# Nanobody mutations against an Actinomycetes Hsp20/alpha crystallin family protein

The target was an Hsp20/alpha crystallin family protein from Actinomycetes.

Target sequence: MPAADVSETDAAYIVEIELPGVHREDVDVELDGNELVVTGEVKEKKREGLLRRRTRRVGNFEYRVTLPGDFRPDDVEASLAHGVLTIQVPKAQTTKHSKIEVSESSSK

Starting nanobody, numbered sequentially along the chain: EVQLQASGGGLVQAGGSLRLSCAASRSSVVILSRGWYRQAPGKQRELVASITNSGRTIYPDSVKGRFAISRDNAENTVYLQMNSLKPEDTAVYYCNTETFSGREFWGQGTQVTVSS

Folding the sequences together gives this model.
Amino acid sequence: MPAADVSETDAAYIVEIELPGVHREDVDVELDGNELVVTGEVKEKKREGLLRRRTRRVGNFEYRVTLPGDFRPDDVEASLAHGVLTIQVPKAQTTKHSKIEVSESSSK
Amino acid sequence: EVQLQASGGGLVQAGGSLRLSCAASRSSVVILSRGWYRQAPGKQRELVASITNSGRTIYPDSVKGRFAISRDNAENTVYLQMNSLKPEDTAVYYCNTETFSGREFWGQGTQVTVSS
Repeated sequence: MPAADVSETDAAYIVEIELPGVHREDVDVELDGNELVVTGEVKEKKREGLLRRRTRRVGNFEYRVTLPGDFRPDDVEASLAHGVLTIQVPKAQTTKHSKIEVSESSSK
Repeated sequence: EVQLQASGGGLVQAGGSLRLSCAASRSSVVILSRGWYRQAPGKQRELVASITNSGRTIYPDSVKGRFAISRDNAENTVYLQMNSLKPEDTAVYYCNTETFSGREFWGQGTQVTVSS
């Protein structure tokens, strides 16, 4: 599994996944219920010359995390920069529970 | 994996309005942008409007100010409001979605015909 951090703001969960050398087209992001699933492939570099030492991970990877609480899956944002995939999962609004009129007018 | 159903097309007089709808099936696939394209006979398919999850929109100059894209996440539906329609807007309109990796899902077209 790739290294990752999960953090939380007032508005969102932020998942940061280290994916050095991985291209965007080789990464899939899914949200199944409250489980975030990131899959993809680290492709082996074609080289000229003799490989003398190999310590890099290559091949398929998978990262799974269950996010606590409520959230809005259709508002997910994702970006890959500097070998880090950042996924922002906004939380569902909770203020609608206190007023019926307000929840009828806005909550989606 | 994502199924899209476009509707709302029809025949309208120039200067009129139509609202197109695109309903998406439920899927675990994360979709990062949604859009509308159109294709007139003998022409290439062109972008008409797109919207990101943050609400940022893009329109070509040919429709800017006349068309508006919006979405309703509760209904998993994207709308295209088309105002001040012109005969040159006559085309088959298609909705699409795009994932993080660049995979695209397309709906069937809906015909919009604008009479002069």

All structures and binding effects described here were predicted by computation, and none was measured.

Round 1. The starting nanobody, the first template, received two mutations: arginine 34 to isoleucine in CDR1 and arginine 103 to tryptophan in CDR3. Arg34 had grazed target Asp74, and Arg103 had formed a salt bridge with target Asp28. The variant ranked far lower, with no reliable binding pose. Losing positive charge beside these acidic residues may have hurt, but the mutations could not be judged separately.

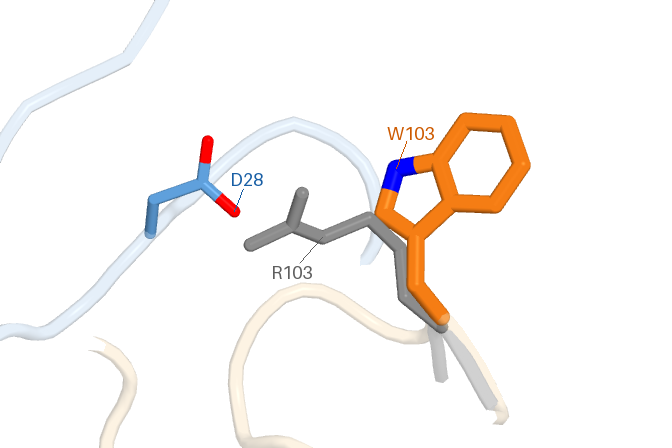
Arginine 103 to tryptophan near target Asp28, overlaid on the template's pose, with the old side chain gray, the new one orange and target residues blue. In every panel, a dashed line is a polar contact in that particular model; the discussion ignores those that don't recur across predictions.

Round 2. Phenylalanine 100 in CDR3 was changed to threonine. Phe100 had packed against target Arg24, Val27, Val29, Ala78, Ser79 and Leu85, while its backbone hydrogen-bonded to Arg24. Predicted binding was much weaker, and the complex could not be modelled with confidence. Small, polar threonine probably could not fill this largely hydrophobic pocket.

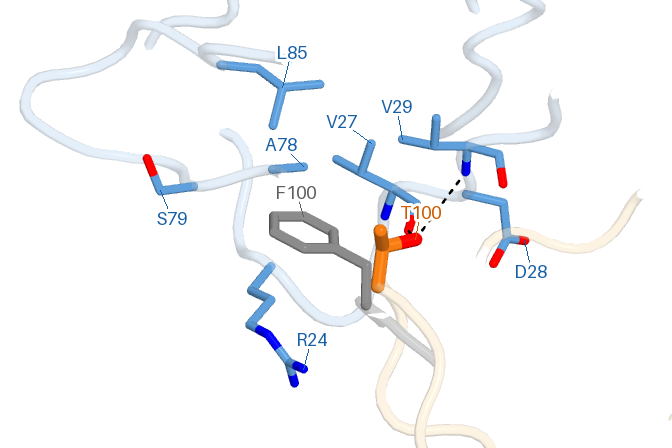
Phenylalanine 100 to threonine, with target Arg24, Val27, Val29, Ala78 and Leu85.

Round 3. Valine 30 to isoleucine was paired with arginine 34 to phenylalanine, both in CDR1. Val30 had made a backbone hydrogen bond with target Val29 and packed against Val29, Glu30 and Val76, while Arg34 lay at the edge of target Asp74. The pair was predicted to diminish binding sharply. No dependable pose emerged, and either mutation could have been responsible.

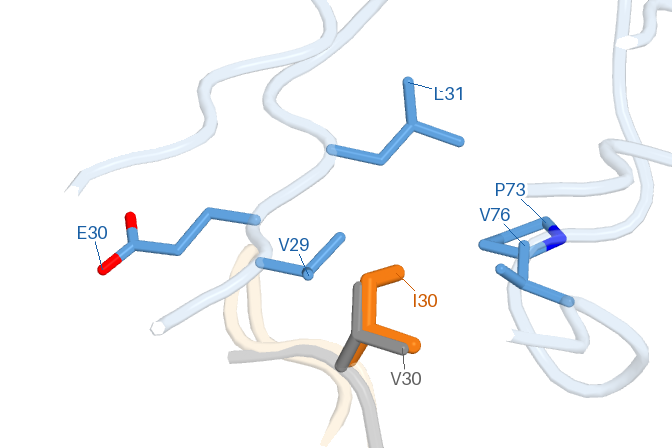
Valine 30 to isoleucine, with target Val29, Glu30, Leu31, Pro73 and Val76.

Round 4. Valine 30 to isoleucine was tried alone, at the same site against target Val29, Glu30 and Val76. This design ranked higher and became the template. Ile30 kept those contacts and also reached target Leu31, so its extra carbon probably filled spare hydrophobic space. That pointed to the loss of Arg34 as the likely problem in round 3.

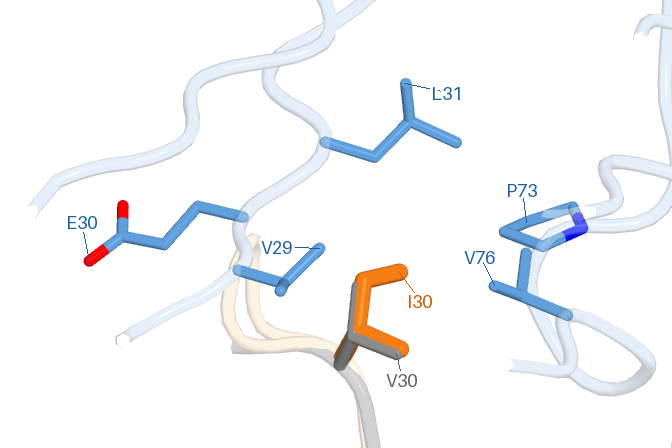
Valine 30 to isoleucine as a single mutation, with target Val29, Glu30, Leu31 and Val76.

Round 5. Phenylalanine 100 was changed to leucine. In the new template, its ring lay against target Arg24, Val27, Ala78, Ser79 and Leu85. Predicted affinity was lower. Leu100 kept the backbone hydrogen bond to Arg24 but lost Ser79 and Leu85, although nanobody Leu32 gained packing against target Ala78. Leucine seemed greasy enough to occupy the pocket but too small to fill it.

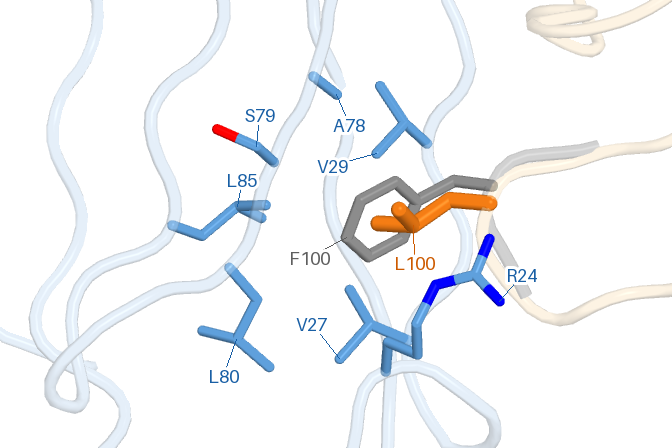
Phenylalanine 100 to leucine, with target Arg24, Val27, Ala78, Ser79 and Leu85.

Round 6. Arginine 34, which in this template formed a salt bridge with target Asp74, became asparagine. The mutation was predicted to weaken binding greatly, and left the pose uncertain. Asparagine is shorter and neutral, so it could not replace the ion pair. Every variant lacking Arg34 had fared badly, suggesting that its reach and charge mattered.

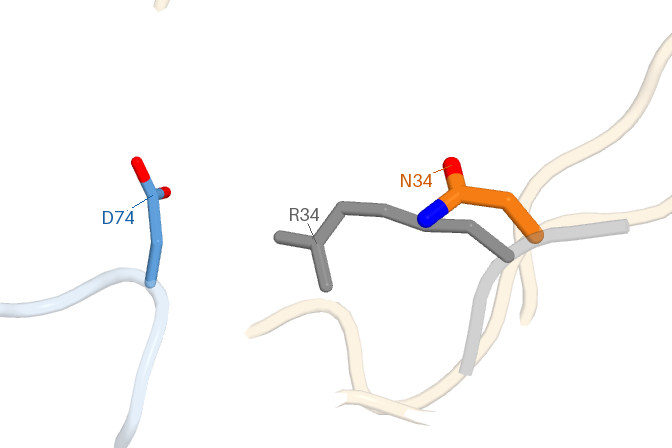
Arginine 34 to asparagine, with target Asp74.

Round 7. Phenylalanine 100 to tyrosine added a hydroxyl to the ring that sat among target Val27, Ala78 and Leu85. The design ranked far below the template and had no convincing pose. The pocket probably lacked room or a hydrogen-bonding partner for the hydroxyl. Together with threonine and leucine, this suggested a need for both the right size and a nonpolar surface.

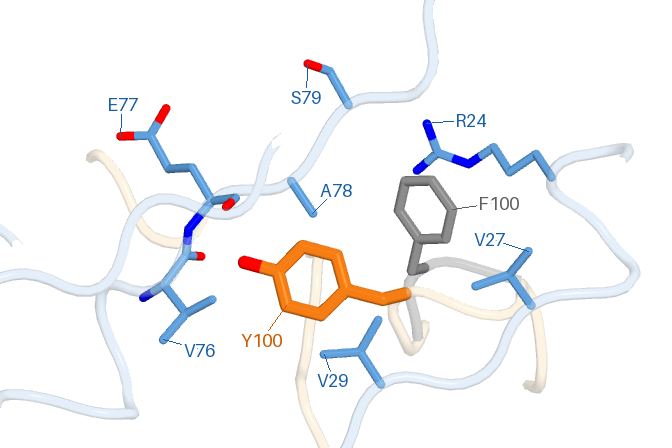
Phenylalanine 100 to tyrosine, overlaid on the template's pose, with target Arg24, Val27, Val29 and Ala78.

Round 8. Asparagine 53 to histidine in CDR2 came with serine 101 to arginine in CDR3. Asn53 had hydrogen-bonded to the backbone of target Asp74 and Val76 and packed against Asp75. Ser101 had touched target Glu25 and hydrogen-bonded to Asp28. Predicted binding was far weaker, with no trustworthy complex. Either larger side chain might have disrupted these close polar contacts.

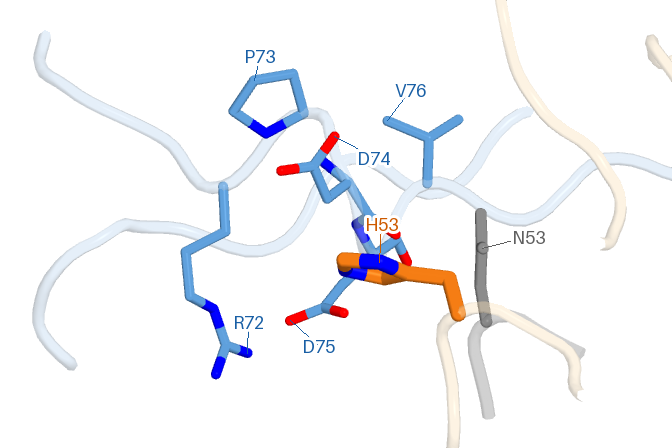
Asparagine 53 to histidine, overlaid on the template's pose, with the target loop from Arg72 to Val76.

Round 9. Asparagine 53 to leucine altered only the residue bonded to the backbone of target Asp74 and Val76. Predicted affinity was much lower, and the nanobody could not be placed reliably. Leucine resembles asparagine in size, but its side chain cannot form hydrogen bonds, which probably left the target's backbone groups without a partner.

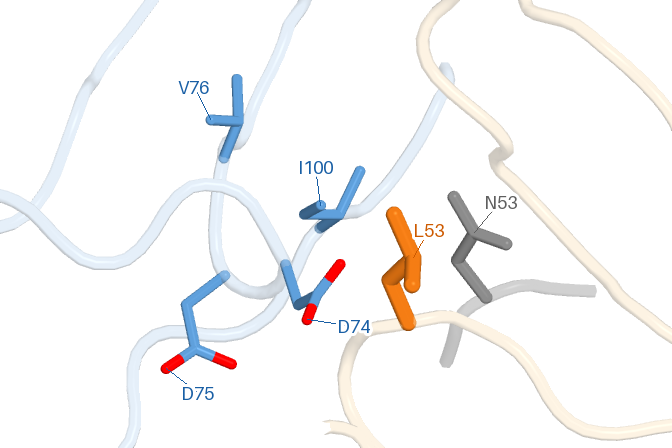
Asparagine 53 to leucine, with target Asp74, Asp75, Val76 and Ile100.

Round 10. Serine 28 to tyrosine in CDR1 was combined with serine 101 to glutamine. Ser28 had hydrogen-bonded to target Glu30, paired backbones with Leu31 and packed against Asp32, while Ser101 contacted target Glu25 and Asp28. The combination ranked much lower and gave no clear pose. Added bulk at either serine was a plausible cause.

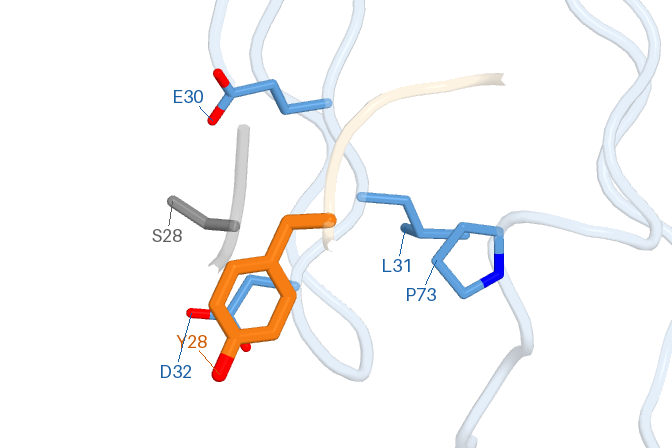
Serine 28 to tyrosine, with target Glu30, Leu31, Asp32 and Pro73.

Round 11. The mutations were serine 28 to aspartate and isoleucine 30 to leucine. Both old residues had hydrogen-bonded to the backbone of the target strand from Val29 to Leu31, with Ser28 beside target Glu30 and Asp32 and Ile30 against Val76. Together they were predicted to weaken binding severely, and no reliable pose remained. Aspartate may have been repelled by its acidic neighbours, or leucine's different branching may have spoiled the fit.

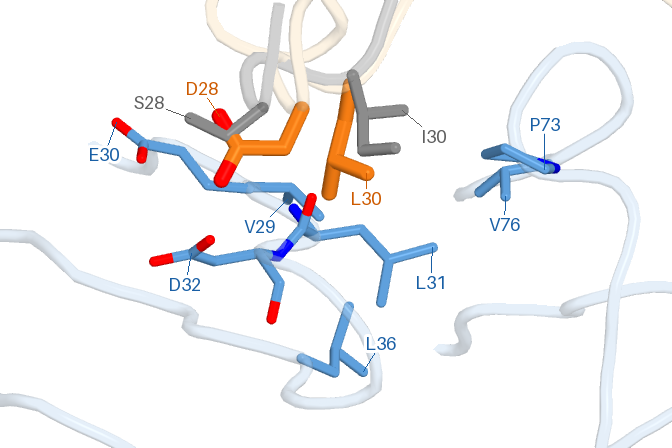
Serine 28 to aspartate and isoleucine 30 to leucine, overlaid on the template's pose, with target Val29 to Asp32 and Val76.

Round 12. Valine 29 to isoleucine in CDR1 accompanied isoleucine 58 to asparagine in CDR2. Nanobody Val29 had packed against target Glu30, whereas Ile58 had no lasting target contact. Predicted binding was stronger, and both mutations entered the template. Ile29 still touched Glu30 and Asn58 still made no consistent contact, so the contacts did not explain the gain, and neither mutation could be credited alone.

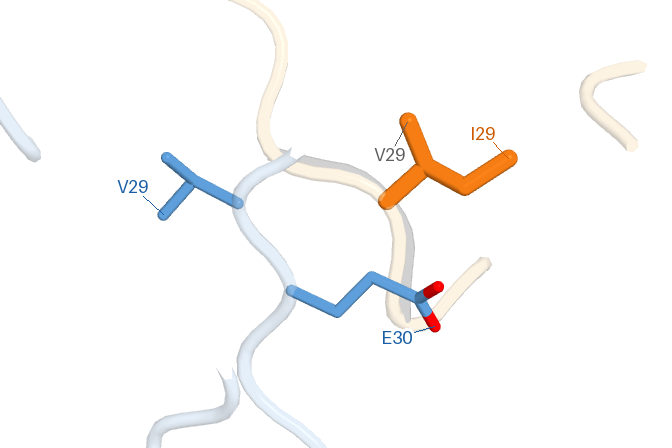
Valine 29 to isoleucine, with target Val29 and Glu30.

Round 13. Asparagine 53, still bonded to the backbone of target Asp74 and Val76, was replaced by aspartate. The variant ranked far lower, without a credible pose. Aspartate keeps the shape but cannot donate hydrogen bonds, and it brings negative charge to an acidic loop. As with leucine, the likely loss was the amide's donor group.

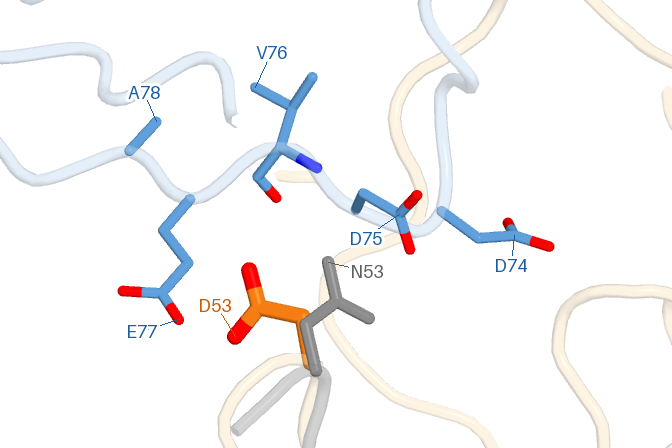
Asparagine 53 to aspartate, with target Asp74 to Ala78.

Round 14. Serine 54 in CDR2, which only brushed target Glu77, was changed to alanine. Predicted affinity was essentially unchanged, and the template kept its serine. Ala54 made the same marginal contact, suggesting that the hydroxyl contributed little.

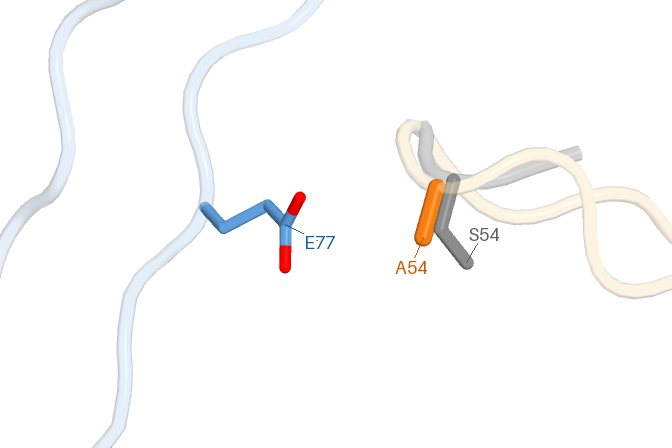
Serine 54 to alanine, with target Glu77.

Round 15. Leucine 32 in CDR1 was changed to phenylalanine. Leu32 had only skimmed target Arg24, Val76, Glu77 and Ala78. The mutation was predicted to boost binding and was carried into the template. Phe32 packed against target Val29, Val76, Glu77 and Ala78. Elsewhere, nanobody Ile30 gained target Pro73, while Thr99 and the Phe100 backbone gained hydrogen bonds to target Asp28. The larger ring probably filled a gap and helped seat the neighbouring loops.

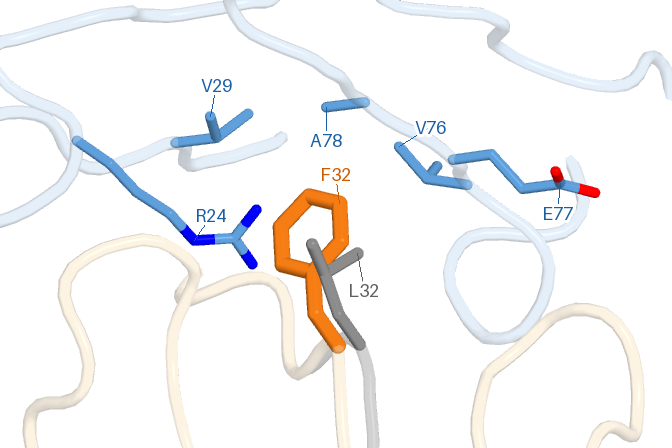
Leucine 32 to phenylalanine, with target Arg24, Val29, Val76, Glu77 and Ala78.

Round 16. Serine 101 was changed to aspartate. In this template, Ser101 touched target Glu25, paired backbones with Val27, and hydrogen-bonded to Asp28 through both backbone and side chain. Much weaker binding was predicted, with no well-defined pose. The mutation removed a hydroxyl donor and placed a carboxylate between acidic residues, which probably repelled it.

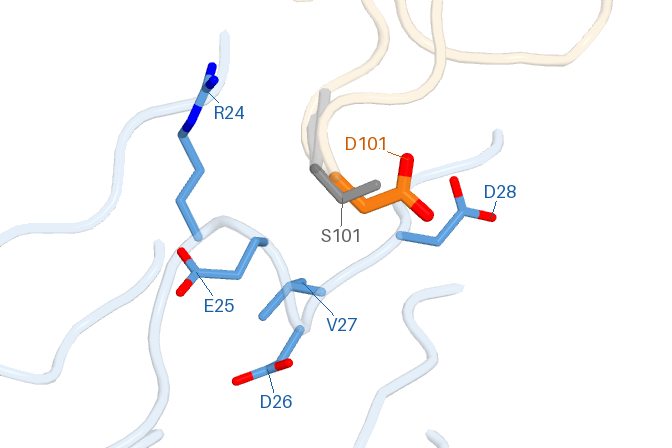
Serine 101 to aspartate, with target Arg24 to Asp28.

Round 17. Serine 101 to leucine put a hydrocarbon side chain at the same site beside target Glu25, Val27 and Asp28. This design ranked far lower and could not be positioned with confidence. Since a neutral replacement also fared badly, charge was unlikely to be the whole explanation. The site appeared to need serine's small size, its hydroxyl, or both.

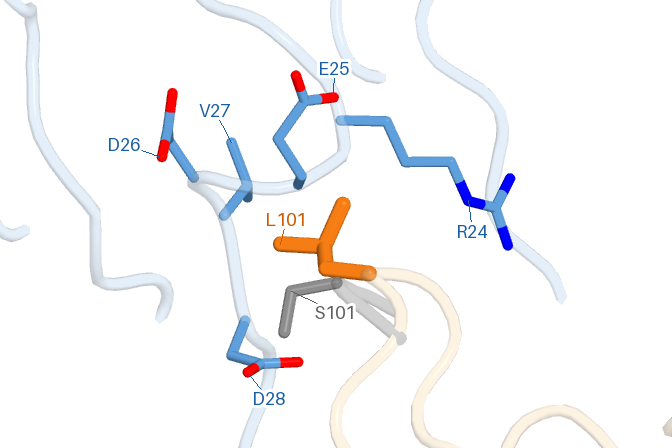
Serine 101 to leucine, overlaid on the template's pose, with target Arg24 to Asp28.

The best design was the template from round 15. It carried valine 29 to isoleucine, valine 30 to isoleucine, leucine 32 to phenylalanine and isoleucine 58 to asparagine. It ranked far higher than the starting nanobody, and its interface was predicted with confidence.

Final nanobody: EVQLQASGGGLVQAGGSLRLSCAASRSSIIIFSRGWYRQAPGKQRELVASITNSGRTNYPDSVKGRFAISRDNAENTVYLQMNSLKPEDTAVYYCNTETFSGREFWGQGTQVTVSS

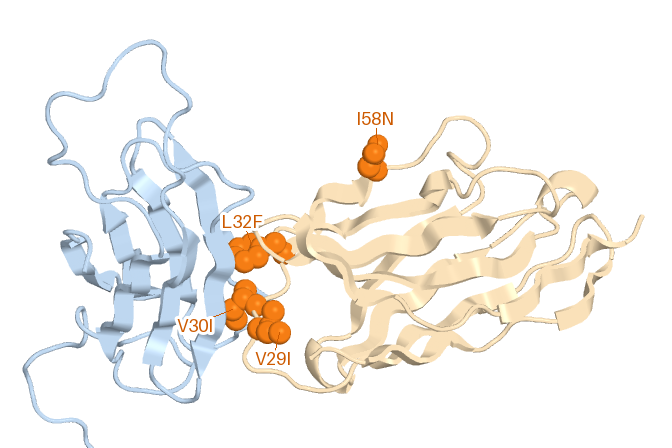
The final complex, with the target pale blue, the nanobody pale orange and the side chains that differ from the start as orange spheres.

The predictions favor a binder that pairs with the target's backbone from Val27 to Leu31 and closely fills the neighbouring hydrophobic surface. Nanobody Ile30 covers target Val29, Leu31, Pro73 and Val76, Phe32 covers Val29, Val76 and Ala78, and Phe100 sits among Val27, Ala78, Leu80 and Leu85. Position 100 was best served by phenylalanine, with smaller or hydroxyl-bearing replacements ranking lower.

Around this core, the predictions favor hydrogen-bond donors and positive charge facing the target's acidic residues. Nanobody Ser28 meets target Glu30, Thr99 and Ser101 meet Asp28, and Asn53 bonds to the backbone of Asp74 and Val76. Nanobody Arg26 and Arg34 pair with target Asp74, while framework Arg71 and Asn73 engage Asp75, although only Arg34 among these four was varied. The changes to avoid are removing Arg34, replacing the Asn53 amide, and adding bulk or negative charge at Ser101. The same caution probably applies to Ser28, which was only mutated alongside other residues.